Target, a DUF2999 family protein from bacteria: MQDVGQMLKDMNLDVTKIQEIAAAAQGNPFAALSKMQELGISMETLQKLMGAVMANPQAFLDMATQAGVPSETLDSVKDQLKRFT
Starting binder, a nanobody: QVQLVESGGGLVQAGGSLRLSCAASGITVSSVGMGWYRQAPGKERELVAGIESDDDSTYYADSVKGRFTISRDNAKNTVYLQMNSLKPEDTAVYYCAALAFSGSDFFYWGQGTQVTVSS

Folding the sequences together gives this model.
């Protein structure tokens, strides 16, 4: 099982950055991907992260909850992740 | 197996136009998000345009907005990028991408097609 929590730390993603990505994603998933690159996430890292998140979405959501991401943001992220299944 | 094949690149003078094509097999272009990325020398691959599966909503990078148009032909299972008013800074290898999760893969990529815009 890939460690999504460590990936988030390595990317220096905090709650504020996660909320920015989730807000961008509400309009279009490509906008979220663009925002991630704007925040300094390399394409290689982005591909690994998305693969890990999609392999175990609940583990990602649980970690984001523990990090303090608001439930409204997590619900939005959960809905956006369904678009890739 | 998923295969994306780009075509339509080439050398064009600034102010000119090109249309890139991405023929897909192994996936249905209307069922997944489809996008175009580009990579200029010395830079990371960047998102240029995307089109959603659900409602055909589109995304464009600010640098191409108003000049590039992404579109989809479901009957041909092909995605296009119409590039107008080309600038030298648009010079890059352009990659078609499918946003589809399978196993641990999230992106499927084509081989790329070179676009060179001379001043």
């Amino acid at each position: 099982m890939q460690d999504v929590g460590q990936m988030l730390k390595d990317m220096n993603l905090d709650v504020t950055k996660i909320q920015e990505i989730a807000a961008a994603a509400q309009g279009n998933p490509f906008a979220a991907l663009s925002k991630m690159q704007e925040l300094g996430i390399s394409m290689e890292t982005l591909q690994k992260l998305m693969g890990a998140v999609m392999a175990n979405p609940q583990a990602f959501l649980d970690m984001a909850t523990q990090a303090g991401v608001p439930s409204e943001t997590l619900d939005s992220v959960k809905d956006q992740l369904k678009r890739f299944t | 197996q998923v295969q994306l094949v780009e075509s339509g690149g080439g050398l064009v003078q600034a102010g000119g136009s090109l249309r890139l094509s991405c023929a897909a097999s192994g996936i249905t272009v209307s069922s997944v998000g489809m996008g175009w990325y580009r990579q200029a020398p010395g830079k990371e691959r960047e998102l240029v345009a995307g089109i959603e599966s659900d409602d055909d909503s589109t995304y464009y990078a600010d640098s191409v907005k108003g000049r590039f148009t992404i579109s989809r032909d479901n009957a041909k299972n092909t995605v296009y990028l119409q590039m107008n008013s080309l600038k030298p800074e648009d010079t890059a290898v352009y990659y078609c991408a499918a946003l589809a999760f399978s196993g641990s893969d999230f992106f499927y990529w084509g081989q790329g097609t070179q676009v060179t815009v001379s001043s």

Both chains are numbered sequentially from the first residue shown. Every structure and every outcome below is a model's reading of the interface, not a laboratory measurement.

The site is a mostly helical, greasy surface on the target. Phe30, Leu33, Met43, Leu46, Met50, Met54 and Phe84 supply the hydrophobic area, while Asn28, Ser34, Gln37, Gln47 and the positively charged Arg83 offer polar partners. In the starting design, the binder's CDR3 covers much of the greasy area with Leu99, Phe101, Phe106 and Phe107. CDR2 reaches toward Asn28 and Arg83, and framework residues such as Tyr37, Glu44 and Trp109 lie near Met43. This design is the first baseline.

## Variant 1: positions 57 and 107

The replacements are Ser57Thr + Phe107Ser. In CDR2, Ser57 hydrogen-bonds to the target's Asn28. In CDR3, Phe107 lies against Leu33, Met43, Leu46 and Gln47.

The pair is predicted to bind far worse, so the baseline stays. The model no longer places the binder confidently, leaving no new contacts to read. A likely factor is that serine is too small and polar to replace phenylalanine on this greasy patch, though the pair is untested separately.

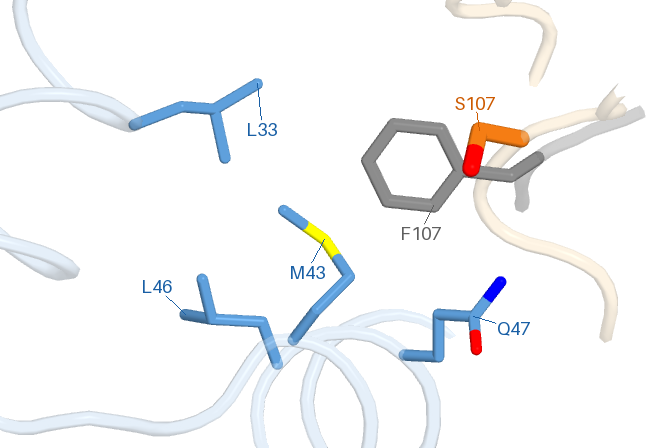
Close-up of Phe107Ser, with the old side chain in gray, the new one in orange and the target's Leu33, Met43, Leu46 and Gln47 in blue. Throughout, dashed lines are the polar contacts of just the one model drawn; a bond that most other predictions lack is treated as absent in the text.

## Variant 2: positions 50 and 101

Next come Gly50Pro + Phe101Asp. Gly50, in CDR2, only grazes Phe30. Phe101, in CDR3, sits against Gly51, Met54 and Ala55.

Together they are predicted to diminish binding greatly, and the baseline is unchanged. Confidence in the placement is lost. Aspartate's negative charge probably suits the hydrophobic surroundings of Met54 and Ala55 poorly, but proline's share of the loss is unknown.

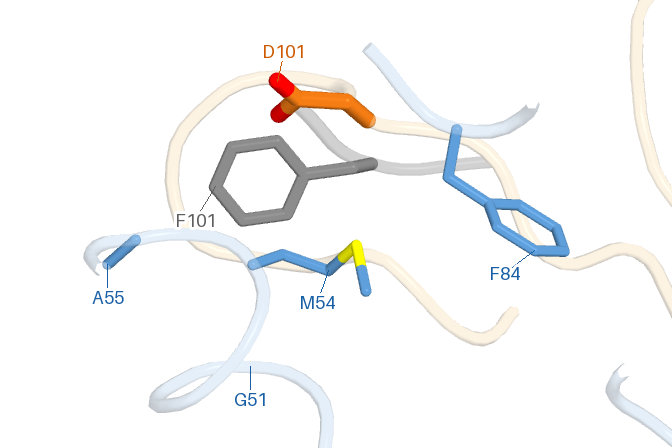
Close-up of Phe101Asp beside the target's Gly51, Met54, Ala55 and Phe84.

## Variant 3: positions 33, 52 and 104

This variant carries Gly33Ser + Glu52Gln + Ser104Val. Gly33 in CDR1 has slight contact with Phe30, and Ser104 in CDR3 has slight contact with Gly51. Glu52 in CDR2 touches Asn28 and Pro29 and forms a salt bridge with Arg83.

The trio ranks better and becomes the new baseline. Ser33 now rests on Phe30, and Gln52 lies against Pro29, Phe30 and Arg83. The binder's Asp55 picks up a salt bridge with Arg83, which may offset the charge lost at 52. Val104 changes little, while Leu99 and Phe107 let go of Leu33.

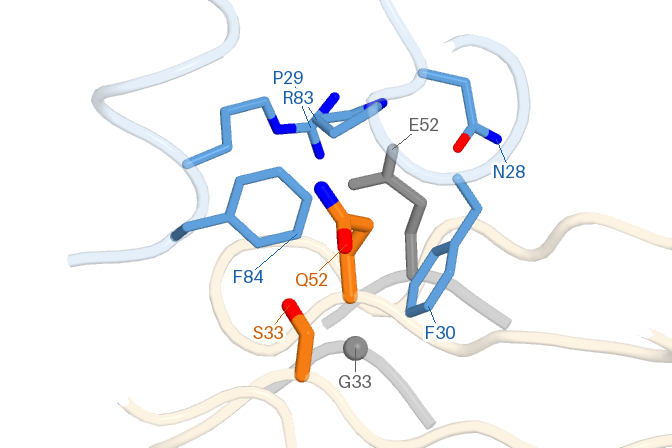
Close-up of Glu52Gln and Gly33Ser near the target's Asn28, Pro29, Phe30, Arg83 and Phe84.

## Variant 4: positions 33 and 50

Here the replacements are Ser33Tyr + Gly50Asp. Ser33 rests on Phe30, which Gly50 merely brushes.

The pair is predicted to be very harmful, and the baseline holds. No reliable placement remains. Both new side chains are larger than the old ones, so crowding near Phe30 is a plausible cause, but the two cannot be told apart.

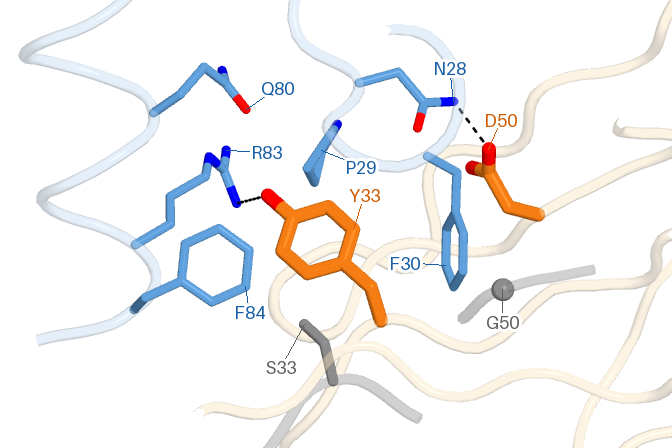
Close-up of Ser33Tyr and Gly50Asp near the target's Asn28, Pro29, Phe30, Gln80, Arg83 and Phe84.

## Variant 5: positions 51 and 55

Two CDR2 residues change: Ile51Ala + Asp55Pro. Ile51 makes faint contact with Phe30, and Asp55 holds the salt bridge with Arg83.

This variant ranks far worse and is not carried forward. The predicted pose is again uncertain. Proline has no charge to offer Arg83, which probably contributes, although Ile51Ala may matter too.

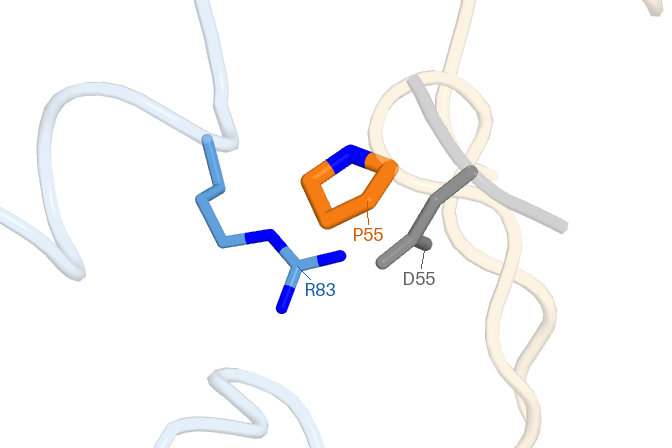
Close-up of Asp55Pro, laid onto the earlier design's pose, beside the target's Arg83.

## Variant 6: positions 55 and 107

Asp55Asn + Phe107Leu come together. Asp55 still pairs with Arg83, and Phe107 now covers Met43 and Gln47.

Binding is predicted to be far worse, so the baseline remains. The model finds no dependable placement. Asparagine is neutral and leucine lacks an aromatic ring; either loss could contribute, and nothing here separates them.

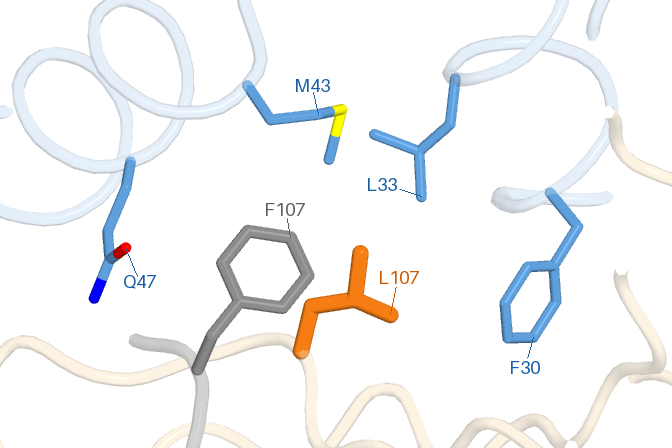
Close-up of Phe107Leu near the target's Phe30, Leu33, Met43 and Gln47.

## Variant 7: positions 99 and 101

Two CDR3 side chains are cut back by Leu99Ala + Phe101Val. Leu99 rests on Phe30 and Phe84, and Phe101 on Gly51, Met54 and Ala55.

The pair is predicted to diminish binding severely, and the baseline is kept. The pose loses its certainty. Both replacements stay hydrophobic but are smaller, which suggests that bulk matters here as well as greasiness.

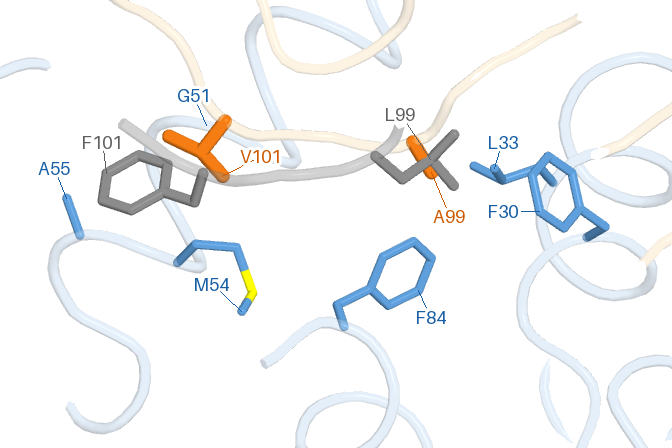
Close-up of Phe101Val and Leu99Ala near the target's Phe30, Leu33, Gly51, Met54, Ala55 and Phe84.

## Variant 8: positions 35, 106 and 107

The set is Gly35Ser + Phe106Met + Phe107Thr. Gly35 in CDR1 lightly touches Phe30. Phe106 covers Met50, Met54 and Phe84, and Phe107 covers Met43 and Gln47.

It ranks far worse, leaving the baseline in place. No confident arrangement emerges. Losing two aromatic rings from CDR3 at once is a likely contributor, with the effect of Gly35Ser left open.

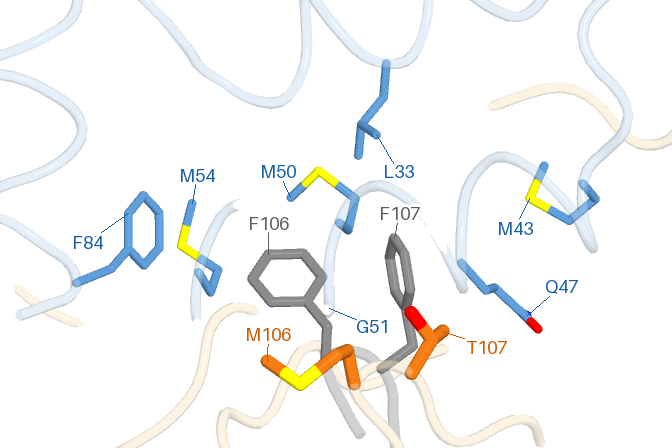
Close-up of Phe106Met and Phe107Thr near the target's Leu33, Met43, Gln47, Met50, Gly51, Met54 and Phe84.

## Variant 9: positions 101 and 107

The replacements are Phe101Glu + Phe107His. Phe101 sits on Gly51, Met54 and Ala55; Phe107 sits on Met43 and Gln47.

The prediction is a large loss of binding, and the baseline stands. The placement is no longer trustworthy. Glutamate brings a negative charge to a hydrophobic spot, while histidine is aromatic but more polar than phenylalanine; both are plausible problems.

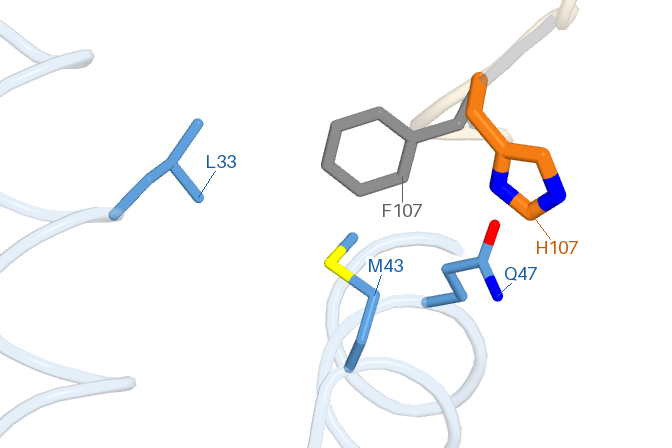
Close-up of Phe107His, laid onto the earlier design's pose, beside the target's Leu33, Met43 and Gln47.

## Variant 10: positions 100 and 101

Ala100Lys + Phe101Tyr alter neighboring CDR3 residues. Ala100 has no steady target contact, whereas Phe101 covers Gly51, Met54 and Ala55.

The pair is predicted to bind better and is carried forward as the baseline. Tyr101 keeps all three contacts and adds a backbone-to-backbone hydrogen bond with Phe84. Lys100 just reaches Phe84 and Thr85. Tyrosine probably works because it preserves the aromatic bulk; the new hydrogen bond does not involve its hydroxyl.

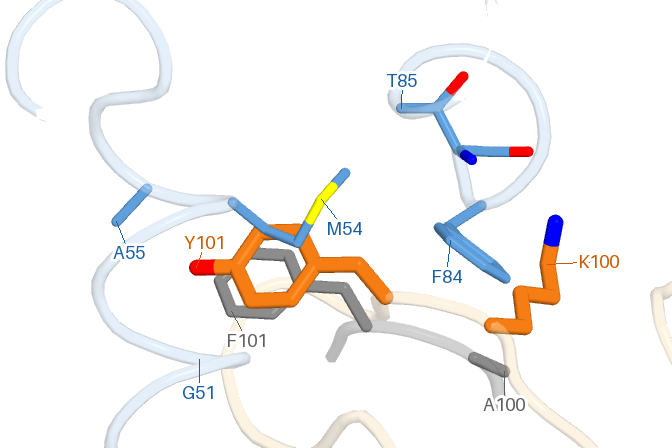
Close-up of Phe101Tyr and Ala100Lys near the target's Gly51, Met54, Ala55, Phe84 and Thr85.

## Variant 11: positions 33 and 53

Now Ser33Pro + Ser53Ala are tried. Ser33 rests on Phe30 and Phe84, and Ser53 in CDR2 has marginal contact with Arg83.

This variant ranks worse, though not drastically, and the baseline is retained. Pro33 touches Phe30, Arg83 and Phe84, while Ala53 reaches nothing steadily. Elsewhere, the binder's Trp109 loses its hydrogen bond to Gln47. With contacts both gained and lost, the interface does not clearly explain the result.

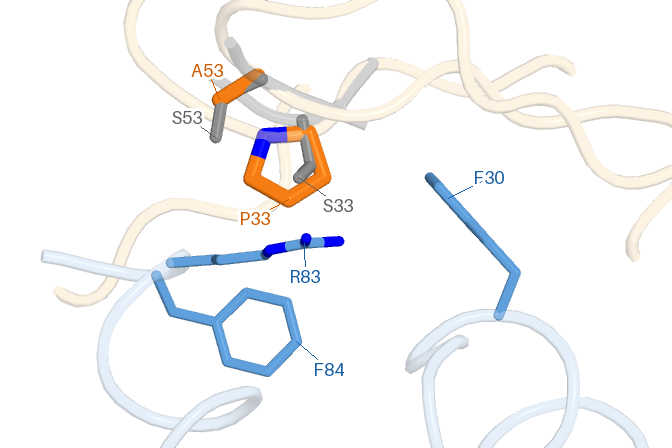
Close-up of Ser33Pro and Ser53Ala near the target's Phe30, Arg83 and Phe84.

## Variant 12: positions 55, 101 and 107

Three replacements arrive together: Asp55Glu + Tyr101Val + Phe107His. Asp55 pairs with Arg83. Tyr101 covers Gly51, Met54 and Ala55 and shares the backbone hydrogen bond with Phe84. Phe107 lies on Gln47 and Met50.

The trio is predicted to be very harmful, so the baseline does not move. Glu55 keeps the salt bridge, and Val101 keeps the backbone bond but touches only Met54 with its side chain. His107 barely meets Met43 and Gln47. Reduced hydrophobic cover in CDR3 is the likelier cause, shared between two positions.

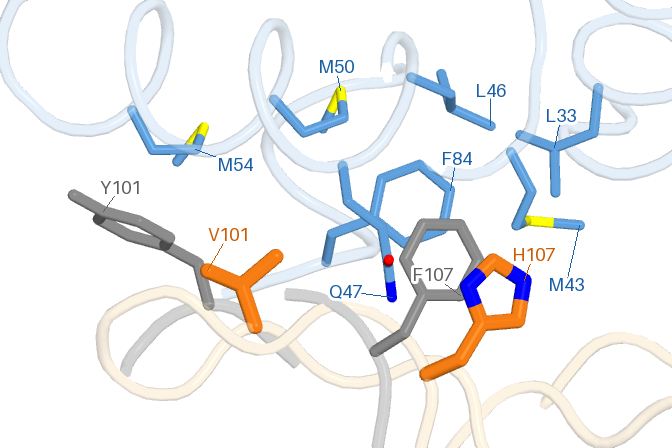
Close-up of Tyr101Val and Phe107His near the target's Leu33, Met43, Leu46, Gln47, Met50, Met54 and Phe84.

## Variant 13: positions 51 and 57

CDR2 receives Ile51Tyr + Ser57Asn. Ile51 skims Phe30, and Ser57 has only light contact with Asn28 and Arg83.

The pair is predicted to boost binding and sets the new baseline. Asn57's side chain hydrogen-bonds to the backbone of Gln26 and Gly27, and the residue also bonds to Asn28, partly through its own backbone. Tyr51 only skims Asn28 and Phe30. Asparagine's polar side chain suits this hydrogen-bonding loop, a probable source of the gain, though Tyr51's part is unresolved.

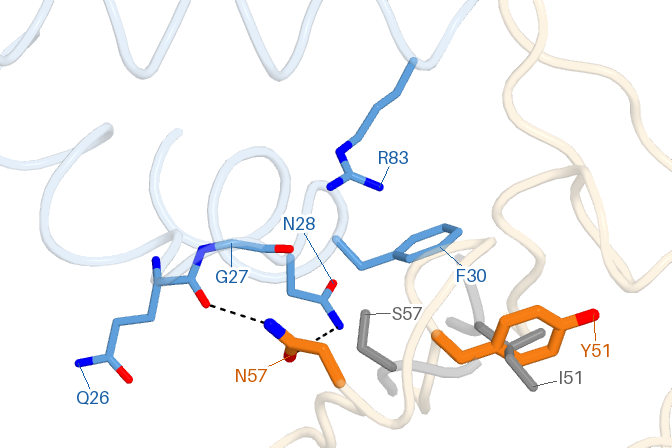
Close-up of Ser57Asn and Ile51Tyr near the target's Gln26, Gly27, Asn28, Phe30 and Arg83.

## Variant 14: positions 33, 51 and 102

This set is Ser33Pro + Tyr51Ile + Ser102Arg. Ser33 rests on Phe30, Tyr51 skims Asn28 and Phe30, and Ser102 in CDR3 has no steady contact.

It ranks far worse, and the baseline is unchanged. Pro33 touches Phe30, Arg83 and Phe84, Ile51 only brushes Phe30, and Arg102 still finds no partner. Gly50 also loses its backbone hydrogen bond to Asn28. That may hurt, but these contacts do not fully account for so large a drop.

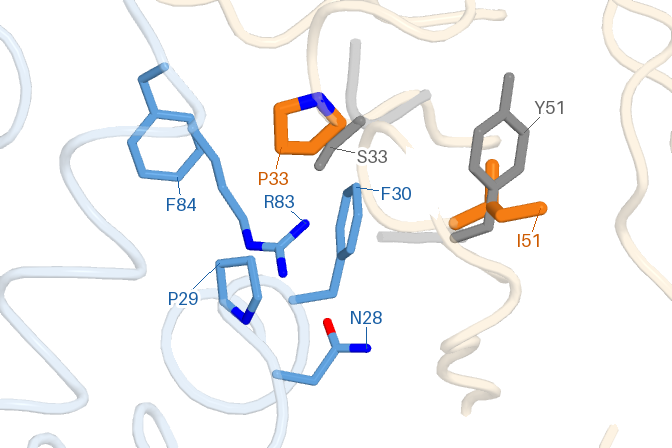
Close-up of Ser33Pro and Tyr51Ile near the target's Asn28, Pro29, Phe30, Arg83 and Phe84.

## Variant 15: positions 33 and 54

Ser33Pro + Asp54Tyr follow. Ser33 again rests on Phe30, and Asp54 in CDR2 now provides the salt bridge with Arg83.

The variant is predicted to bind worse, by a moderate margin, and the baseline stays. Pro33 meets Pro29, Phe30 and Phe84, but Tyr54 scarcely touches Arg83. Losing the negative charge opposite Arg83 is a reasonable explanation, with proline's effect not isolated.

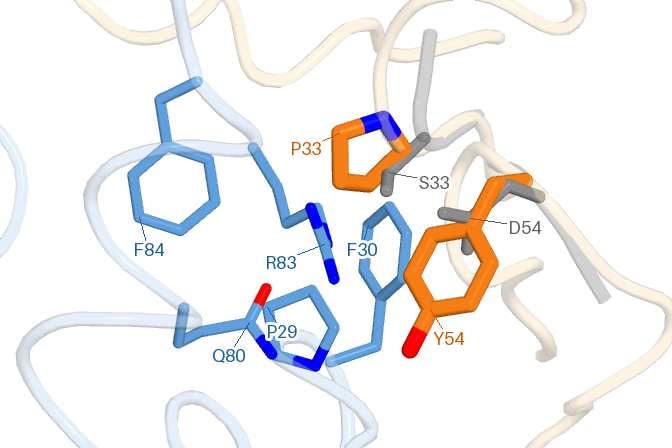
Close-up of Ser33Pro and Asp54Tyr near the target's Pro29, Phe30, Gln80, Arg83 and Phe84.

## Variant 16: positions 100 and 101

The replacements are Lys100Ala + Tyr101Leu. Lys100 lightly touches Phe84 and Thr85. Tyr101 covers Met54 and Ala55 and holds the backbone hydrogen bond with Phe84.

Together they are predicted to be strongly harmful, and the baseline is kept. Ala100 has no steady contact; Leu101 reaches Met54 and Thr85 but loses Ala55 and the backbone bond. Leucine is greasy but not aromatic, which probably makes it a poor stand-in here.

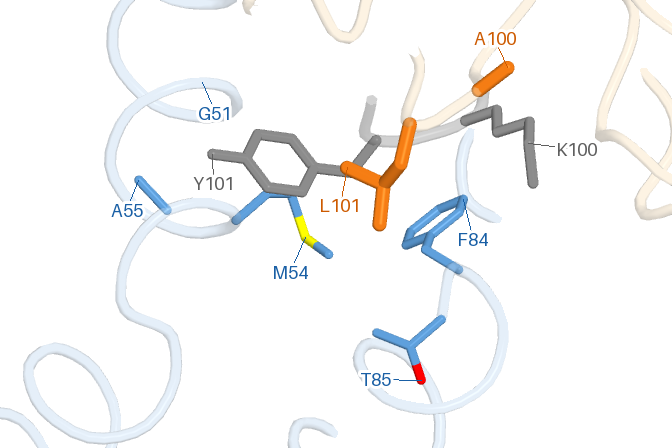
Close-up of Tyr101Leu and Lys100Ala near the target's Gly51, Met54, Ala55, Phe84 and Thr85.

## Variant 17: positions 57 and 106

Last, Asn57Tyr + Phe106Ser. Asn57 hydrogen-bonds to Gln26, Gly27 and Asn28, while Phe106 covers Met50, Met54 and Phe84.

The pair ranks far worse and is not adopted. Tyr57 lies on Gly27 and keeps only the bond from its backbone to Asn28. Ser106 retains Met50 alone. Lost side-chain hydrogen bonds and lost hydrophobic cover both fit the result, in unknown proportions.

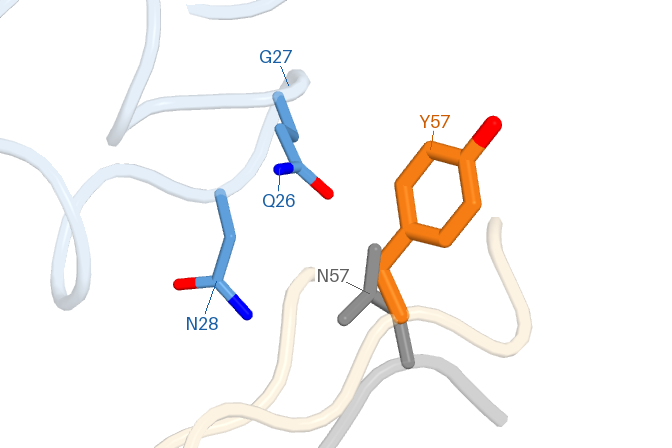
Close-up of Asn57Tyr near the target's Gln26, Gly27 and Asn28.

## The best design

The baseline set by variant 13 is the overall best, and it is predicted to bind far better than the starting design. It carries Gly33Ser, Ile51Tyr, Glu52Gln, Ser57Asn, Ala100Lys, Phe101Tyr and Ser104Val.

Final binder: QVQLVESGGGLVQAGGSLRLSCAASGITVSSVSMGWYRQAPGKERELVAGYQSDDDNTYYADSVKGRFTISRDNAKNTVYLQMNSLKPEDTAVYYCAALKYSGVDFFYWGQGTQVTVSS

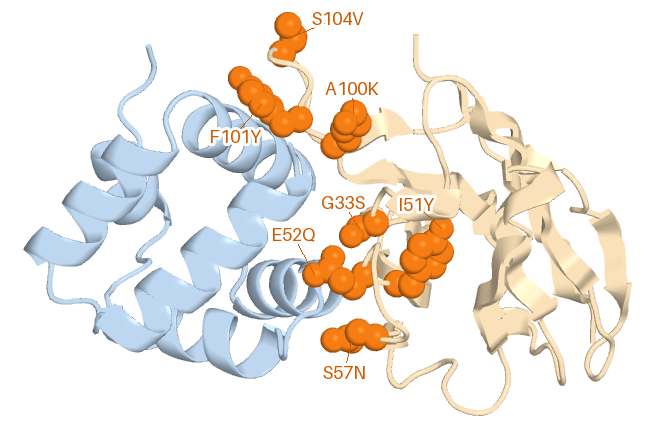
The whole final complex, with the target in pale blue, the binder in pale orange and the side chains that differ from the start as orange spheres.

## What this target wants from a binder

The predictions favor a broad hydrophobic CDR3. Position 101 wants an aromatic ring against Met54 and Ala55: phenylalanine and tyrosine serve, while every variant with an acid, valine or leucine there falls sharply. Phenylalanine is also favored at 106 and 107, and leucine at 99. Smaller or more polar replacements at these positions always rank far worse, though always in company with other edits.

CDR2 is favored as the polar arm. Asparagine at 57 suits the loop at Gln26, Gly27 and Asn28, and an acid at 54 or 55 suits Arg83. Glutamine at 52 is compatible with that, provided a nearby acid supplies the charge.

Near Phe30, small residues look safest: serine at 33 and glycine at 50. Tyrosine at 33 and proline or aspartate at 50 appear only in variants that fall far. Proline at 33 keeps its contact with Phe30, yet all three variants containing it rank worse, so it is best avoided, with the doubt that it is never tested alone.